# Nanobody swaps against a CBS domain-containing protein

The target is a CBS domain-containing protein from an Elusimicrobiota bacterium.

Target sequence: MICPDCAHVNIDGADNCEECNTDLSAVCAAPQGLTKKIIEGTIADLQPRDAITVDPRQSIPDVIKLMREKKTGCILVVENGDVSGIMTERDLLFGVAGVKDPEDADMMALMHPDPVCLKEDDPVSFAFHHMSVGGFRHIPILRQSGTLGMISARDLLSYLSPPK

Starting nanobody, numbered sequentially: QVQLQESGGGLVQAGGSLRLSCAVSGITFSTYAFYWYRQAPGKQRELVAIIFVDGIRMYADSAKGRFTISRDNTKNTVYLQMDNLKPEDTAVYYCNAWRGTGDYWGQGTQVTVSS

Predicted starting complex, target first:
Amino acid sequence: MICPDCAHVNIDGADNCEECNTDLSAVCAAPQGLTKKIIEGTIADLQPRDAITVDPRQSIPDVIKLMREKKTGCILVVENGDVSGIMTERDLLFGVAGVKDPEDADMMALMHPDPVCLKEDDPVSFAFHHMSVGGFRHIPILRQSGTLGMISARDLLSYLSPPK
Amino acid sequence: QVQLQESGGGLVQAGGSLRLSCAVSGITFSTYAFYWYRQAPGKQRELVAIIFVDGIRMYADSAKGRFTISRDNTKNTVYLQMDNLKPEDTAVYYCNAWRGTGDYWGQGTQVTVSS
């Protein structure tokens, strides 16, 4: 079994980690069902989709149209190759509610800057952590191909649902 | 044999600039994403910047606006241009190449920023 604190591999049934002395007695219980999927799964199992990117100079109505065409609730704002931020349909909705004309909404002001990026080989539990702590429902993913992908809280919930 | 060799570190005054290089051999460079990480003494290693296969870049909050990651596929080299350096940027900087099963690290280069 693997120590949750230092990642040292201990024999099954060990009371304490031989490297860092962490109490392992609670870890000896085999995870079941939903907990097992979270602990043992990787982000690749969530099947990240291509990230949809927009330039901050694009109009908000055009961005909304693109999101509908691509059937995505989230986009990355990319300026001259740099990811500037992440923006959801909810962010756009709040932004336009604050102005008379949707074209007056400022994408750079509405976006959440500096999104965290995870790797496809990271545990699913990392996705849970970053969504919980950061409050984001979407996370950019470095896919095994080296390209930029995206996962959502909906992707995570679908992964955790029982198969039909 | 895969090798990542960082260079360009050193001592610099606050407000100054450095350019780190990471020379890469033993992999198909153009198919890998690259990271710069840093680790100050007594702190956890932290992400600084990512450059994807297609050239899209992401930065940590601490680096945004001051640091620029780039790659040159003809020279098999990744760069980190660091401007307006601060004492809190003092750390060992590591280059990392990643593509699914391939996860390769350099030995690191020291950057020290004096006030």

All structures and outcomes here are computed predictions, not measurements.

## Tyrosine in place of Met58

In this model, tyrosine in place of CDR2's Met58 appears to weaken binding. Methionine lies against the target's Val83, Pro115 and Cys117. Tyrosine trades the Pro115 packing for a hydrogen bond to its backbone, and the pose shifts. A flexible chain probably fits this patch better, and Met58 stays.

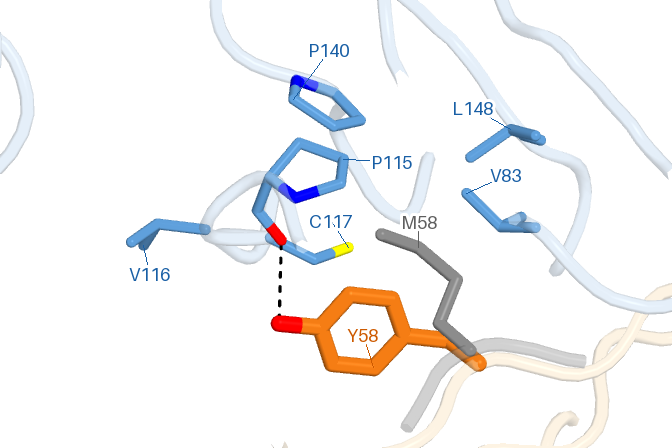
Tyrosine in place of Met58 near Val83, Pro115 and Cys117, with the old side chain gray, the new one orange and target residues blue. Throughout, dashed lines are the polar contacts of just the one model drawn; the discussion ignores those that don't recur across predictions.

## Tryptophan in place of Ile50, asparagine in place of Phe52

The predicted effect of these CDR2 swaps is about neutral. Asparagine gives up phenylalanine's contacts with the target's Leu142, Thr147 and Leu148, but hydrogen-bonds to the Gly146 backbone. Tryptophan keeps isoleucine's contact with target Cys117 and reaches Leu148, perhaps compensating. The starting sequence remains the working design.

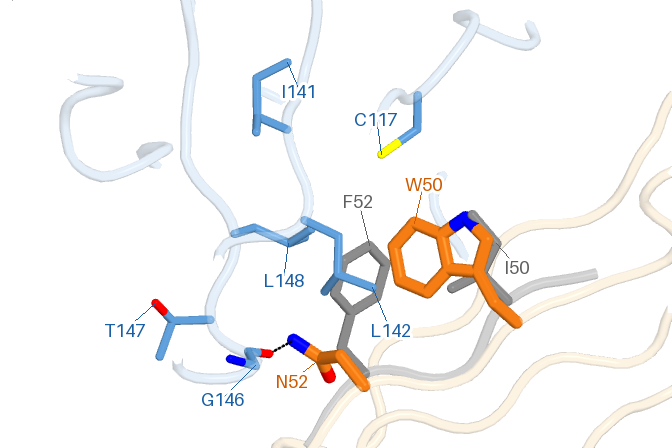
Tryptophan and asparagine in place of Ile50 and Phe52, near target Cys117, Gly146 and Leu148.

## Serine in place of Gly55, tyrosine in place of Trp98

With both swaps, the target is expected to be bound better. In CDR2, position 55 only grazes target Gly81 either way. In CDR3, tyrosine keeps tryptophan's contacts with target Lys119, Asp121 and Leu142, including the Asp121 hydrogen bond, but loses Arg143 and Gln144.

Elsewhere, the binder's Ala33 meets Gly146, its Gly100 forms a backbone hydrogen bond with Gln144, and its Asp103 forms a salt bridge with Lys119. The smaller ring may let the loop settle, though this variant cannot separate the swaps. Both carry forward.

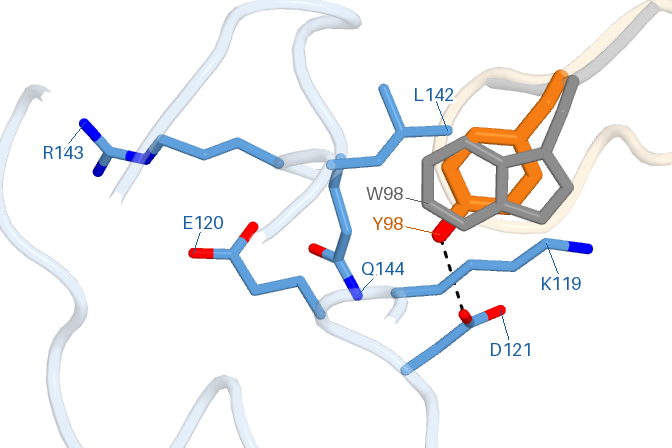
Tyrosine in place of Trp98, near target Lys119, Asp121 and Leu142.

## Histidine in place of Phe52

This CDR2 variant falls far below the working design in predicted binding. It yields no reliable pose, so there are no new contacts to read. Phenylalanine covers target Leu142, Thr147 and Leu148, and a smaller polar ring, with nothing to compensate, plausibly suits that greasy surface poorly. Phe52 stays.

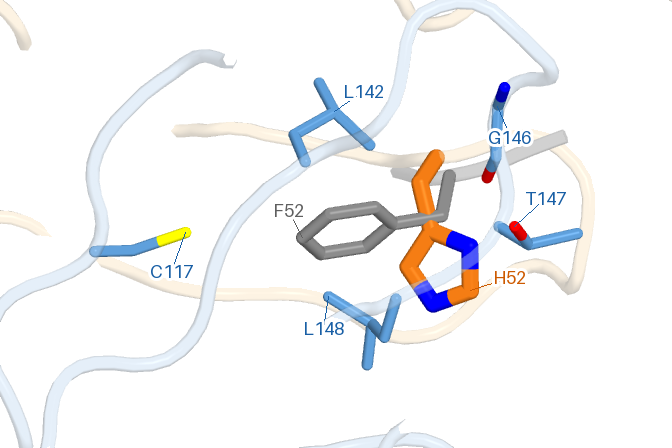
Histidine in place of Phe52, with target Leu142, Thr147 and Leu148.

## Glutamate in place of Tyr35

Glutamate at this CDR1 position appears to improve modelled binding. Tyrosine simply rests against target Lys119 and Leu142. Glutamate keeps the Leu142 contact and makes a salt bridge to Lys119, which also gains a hydrogen bond from the binder's framework Tyr37. Answering the lysine's charge is the likely benefit, and Glu35 joins the working design.

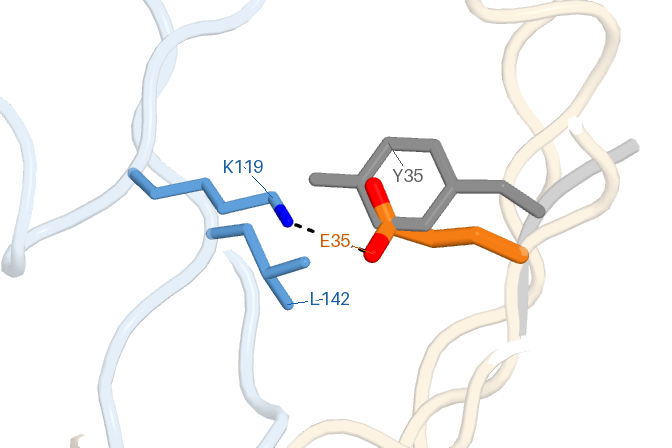
Glutamate in place of Tyr35, beside target Lys119 and Leu142.

## Valine in place of Ala33

The computed effect of this CDR1 swap is strongly unfavorable. Alanine touches target Gly146, and valine adds Leu142. However, the binder's Glu35 loses Leu142, Tyr37 loses its Lys119 hydrogen bond, and Ile50 loses Cys117. The branched side chain seems to prop the surfaces apart, so Ala33 stays.

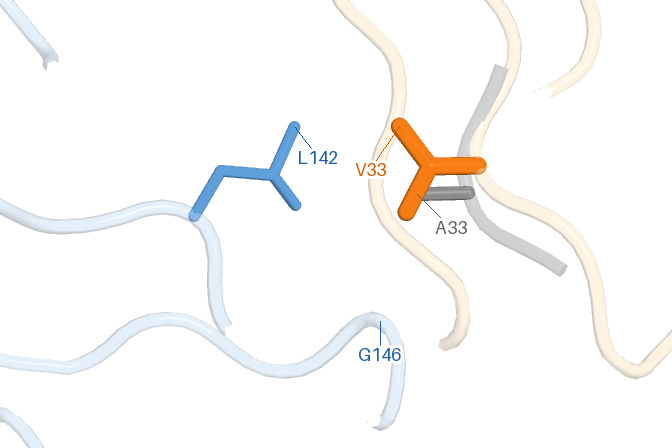
Valine in place of Ala33, beside target Leu142 and Gly146.

## Lysine in place of Arg99

After this CDR3 swap, the target should be bound about as well as before, by prediction. Both residues are positive and only brush target Gln144, so little changes. The working design keeps Arg99.

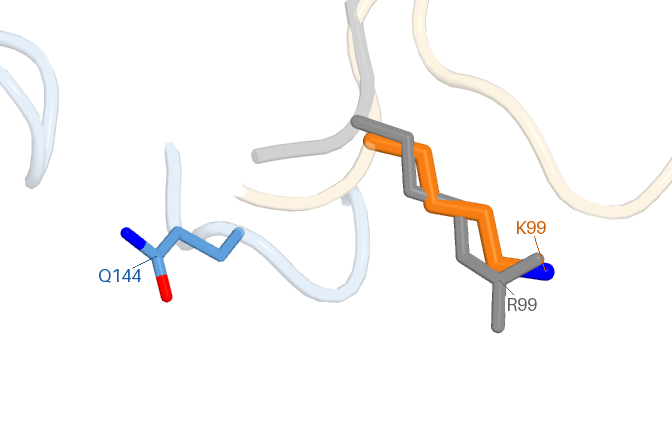
Lysine in place of Arg99, near target Gln144.

## Threonine in place of Ile56

This CDR2 variant is predicted to underperform the working design. Isoleucine sits against target Leu148, whereas threonine only skims Gly81, Val83 and Leu148. Lost hydrophobic reach is the likely cost, and Ile56 stays.

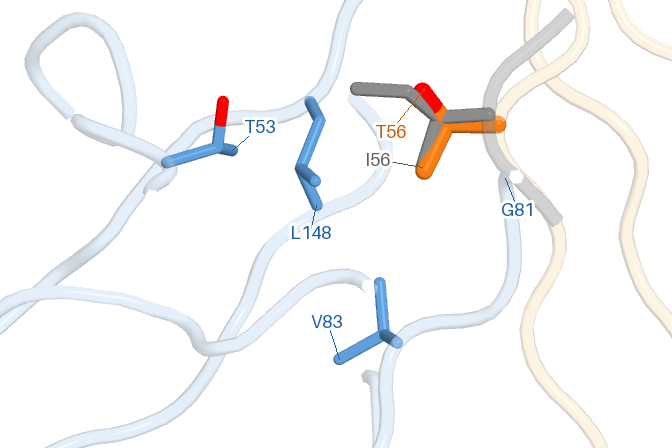
Threonine in place of Ile56, near target Gly81, Val83 and Leu148.

## Aspartate in place of Phe52, alanine in place of Arg57, lysine in place of Tyr98

Together, these swaps appear to leave modelled binding far worse. The nanobody adopts a different pose: Asp52 grazes target His129, Lys98 meets His130, and Ala57 holds no steady contact.

Both aromatic contacts with target Leu142 are gone. So are Arg57's salt bridge to Asp82 and its hydrogen bonds to the backbone of target Asn80, Gly81 and Val83. No single swap can be blamed, and none is kept.

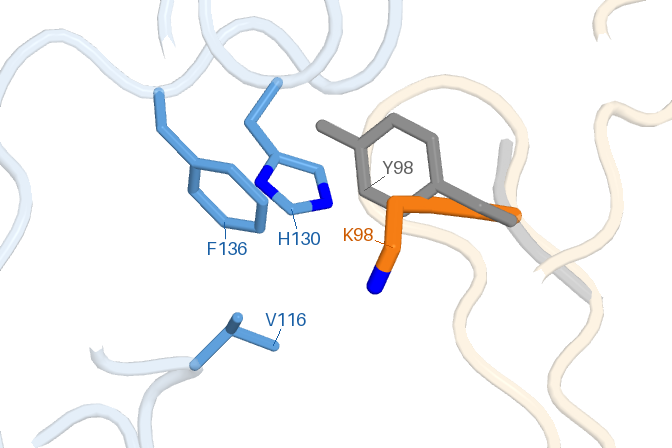
Lysine in place of Tyr98 near target Val116, His130 and Phe136, with the old binder laid onto the new pose.

## Asparagine in place of Thr31, threonine in place of Val53, lysine in place of Tyr59

The predicted effect of this trio is favorable. Position 31 in CDR1 and position 59 in CDR2 remain marginal, near target Ser145 and Asp82 respectively. CDR2's Thr53 keeps valine's packing and backbone hydrogen bond with target Gly146 but loses Thr147.

The binder's Tyr98 gains hydrogen bonds to the Glu120 and Asp121 backbones and a contact with Arg143, while its Ile56 loosens from Leu148 and its Gly100 loses the Gln144 bond. Better seating of Tyr98 may explain the gain, but no swap can claim it alone. All three carry forward.

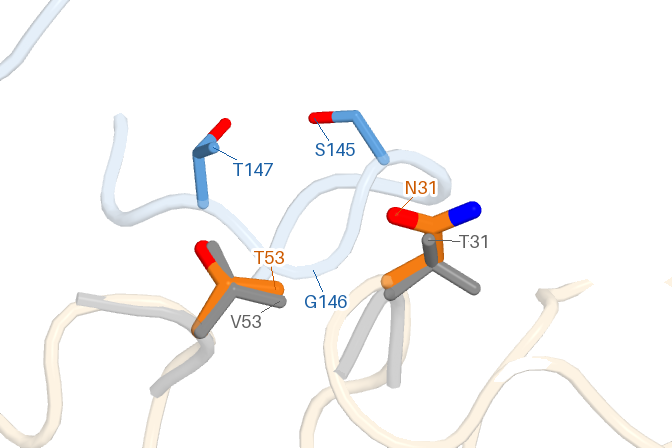
Threonine and asparagine in place of Val53 and Thr31, near target Ser145, Gly146 and Thr147.

## Leucine in place of Asn31, valine in place of Ile56

With this pair, the target is expected to be bound less well. Both positions touch only lightly before and after, 31 near target Ser145 and 56 near Gly81, Val83 and Leu148. The binder's Lys59 gains a salt bridge to Asp82 and Gly100 regains Gln144, but Tyr98 loses its backbone hydrogen bonds and Arg143 contact. Those losses apparently weigh more, and neither swap is kept.

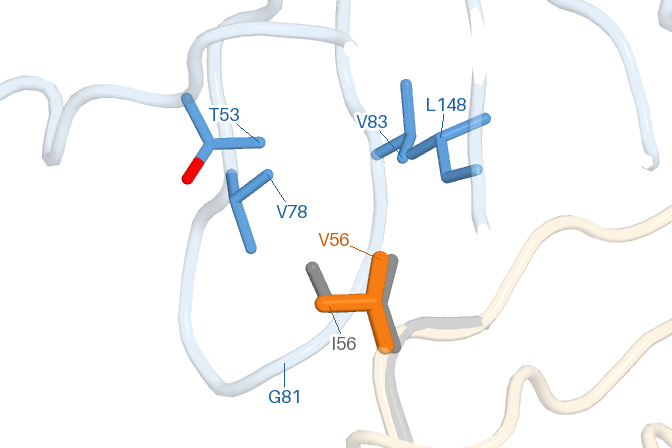
Valine in place of Ile56, near target Gly81, Val83 and Leu148.

## Tryptophan in place of Ile50

On its own, this CDR2 swap drops predicted binding far below the working design. Isoleucine touches target Cys117, while the variant has no dependable pose. Tryptophan was tolerated earlier alongside Asn52, so it may lack room beside Phe52, although other positions have also changed since. Ile50 stays.

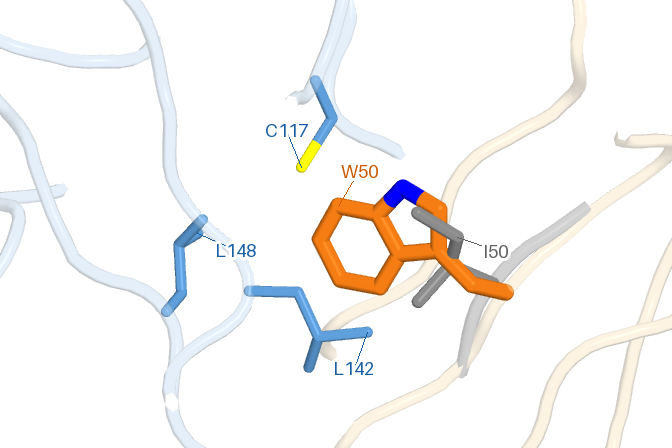
Tryptophan in place of Ile50 near target Cys117, Leu142 and Leu148, with the variant laid onto the earlier design's pose.

## Tryptophan in place of Tyr98

Restoring tryptophan in CDR3 appears to weaken modelled binding. It touches the same target side chains and still hydrogen-bonds to Asp121, but loses the bonds to the Glu120 and Asp121 backbones. The binder's Glu35 also loses Leu142. Tyrosine's size and hydroxyl seem to fit better, and it stays.

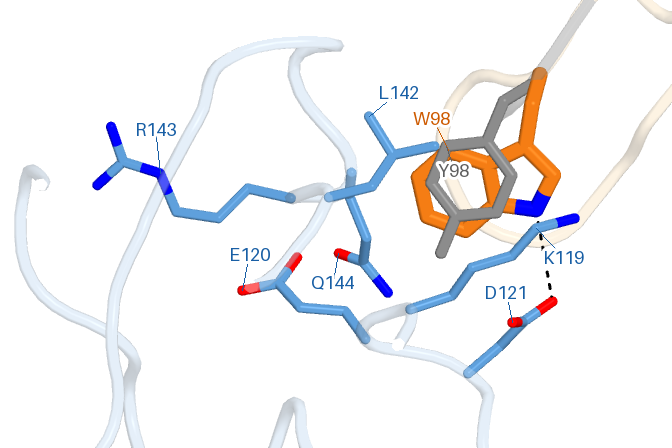
Tryptophan in place of Tyr98, near target Glu120, Asp121 and Leu142.

## Arginine in place of Tyr98

The computed effect of arginine here is unfavorable. It keeps target Lys119 and Leu142 and forms a salt bridge with Asp121, while the binder's Gly100 regains Gln144. But tyrosine's backbone hydrogen bonds and its contacts with target Arg143 and Gln144 disappear. The charge pair apparently cannot replace them, so Tyr98 stays.

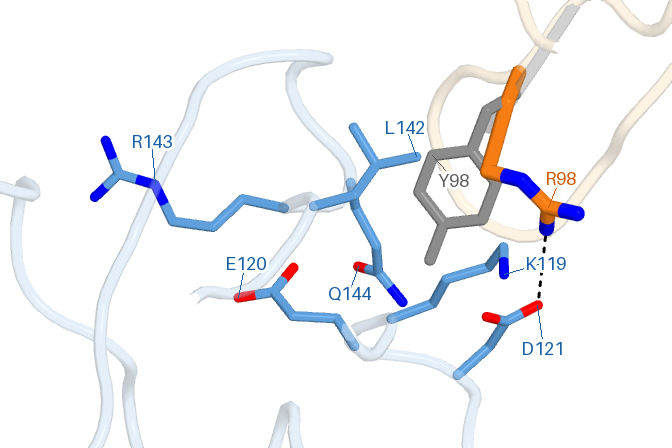
Arginine in place of Tyr98, near target Lys119, Asp121 and Leu142.

## Leucine in place of Phe52, histidine in place of Arg57, tyrosine in place of Arg99

With these swaps, the target is predicted to be bound far worse. No trustworthy pose emerges. Arg99 only brushes target Gln144, so the likelier causes are losing Phe52's ring over Leu142 and Leu148 or Arg57's salt bridge to Asp82. The variant cannot distinguish them, and none is kept.

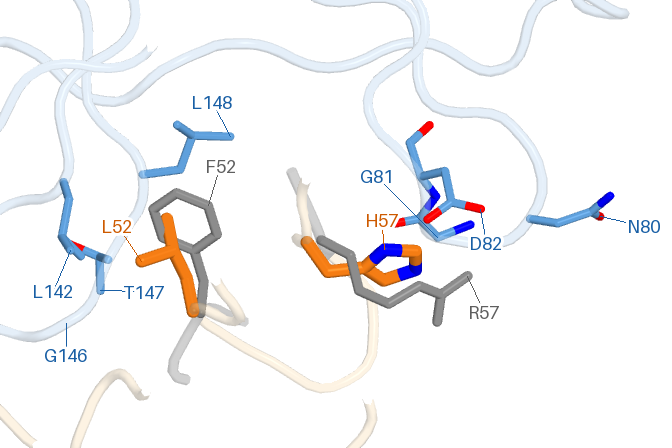
Leucine and histidine in place of Phe52 and Arg57 near target Asp82, Leu142 and Leu148, with the variant laid onto the earlier design's pose.

## The final design and what the target favors

The best design carries Asn31, Glu35, Thr53, Ser55, Lys59 and Tyr98. It is predicted to bind far better than the start, with a confidently modelled interface.

Final sequence: QVQLQESGGGLVQAGGSLRLSCAVSGITFSNYAFEWYRQAPGKQRELVAIIFTDSIRMKADSAKGRFTISRDNTKNTVYLQMDNLKPEDTAVYYCNAYRGTGDYWGQGTQVTVSS

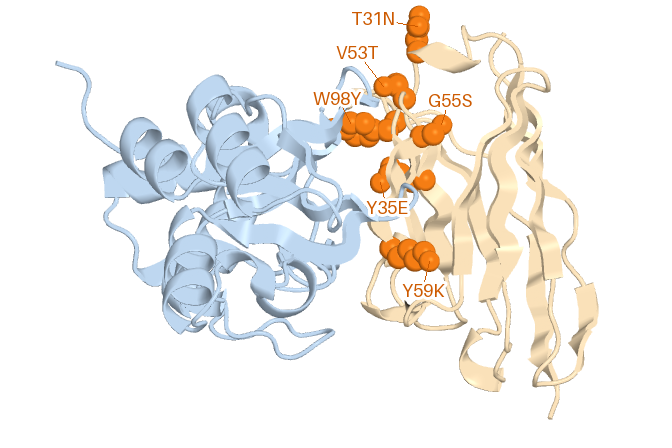
The final complex, with the target pale blue, the binder pale orange and side chains that differ from the start as orange spheres.

The predictions favor hydrophobic cover for the target's Leu142, Leu148 and Cys117, supplied by the binder's Phe52, Ile50 and flexible Met58, with isoleucine preferred at 56. Around that patch, they favor glutamate at 35 for target Lys119 and tyrosine at 98 for Glu120 and Asp121. Binder position 53 holds the Gly146 backbone, and Arg57 holds Asn80 through Val83, though it was never swapped alone.

The predictions disfavor extra bulk at binder position 33, tyrosine at 58, tryptophan at 50 beside Phe52, and replacing Phe52 without compensation. They also argue against gaining a salt bridge at the cost of Tyr98's hydrogen bonds to the target backbone.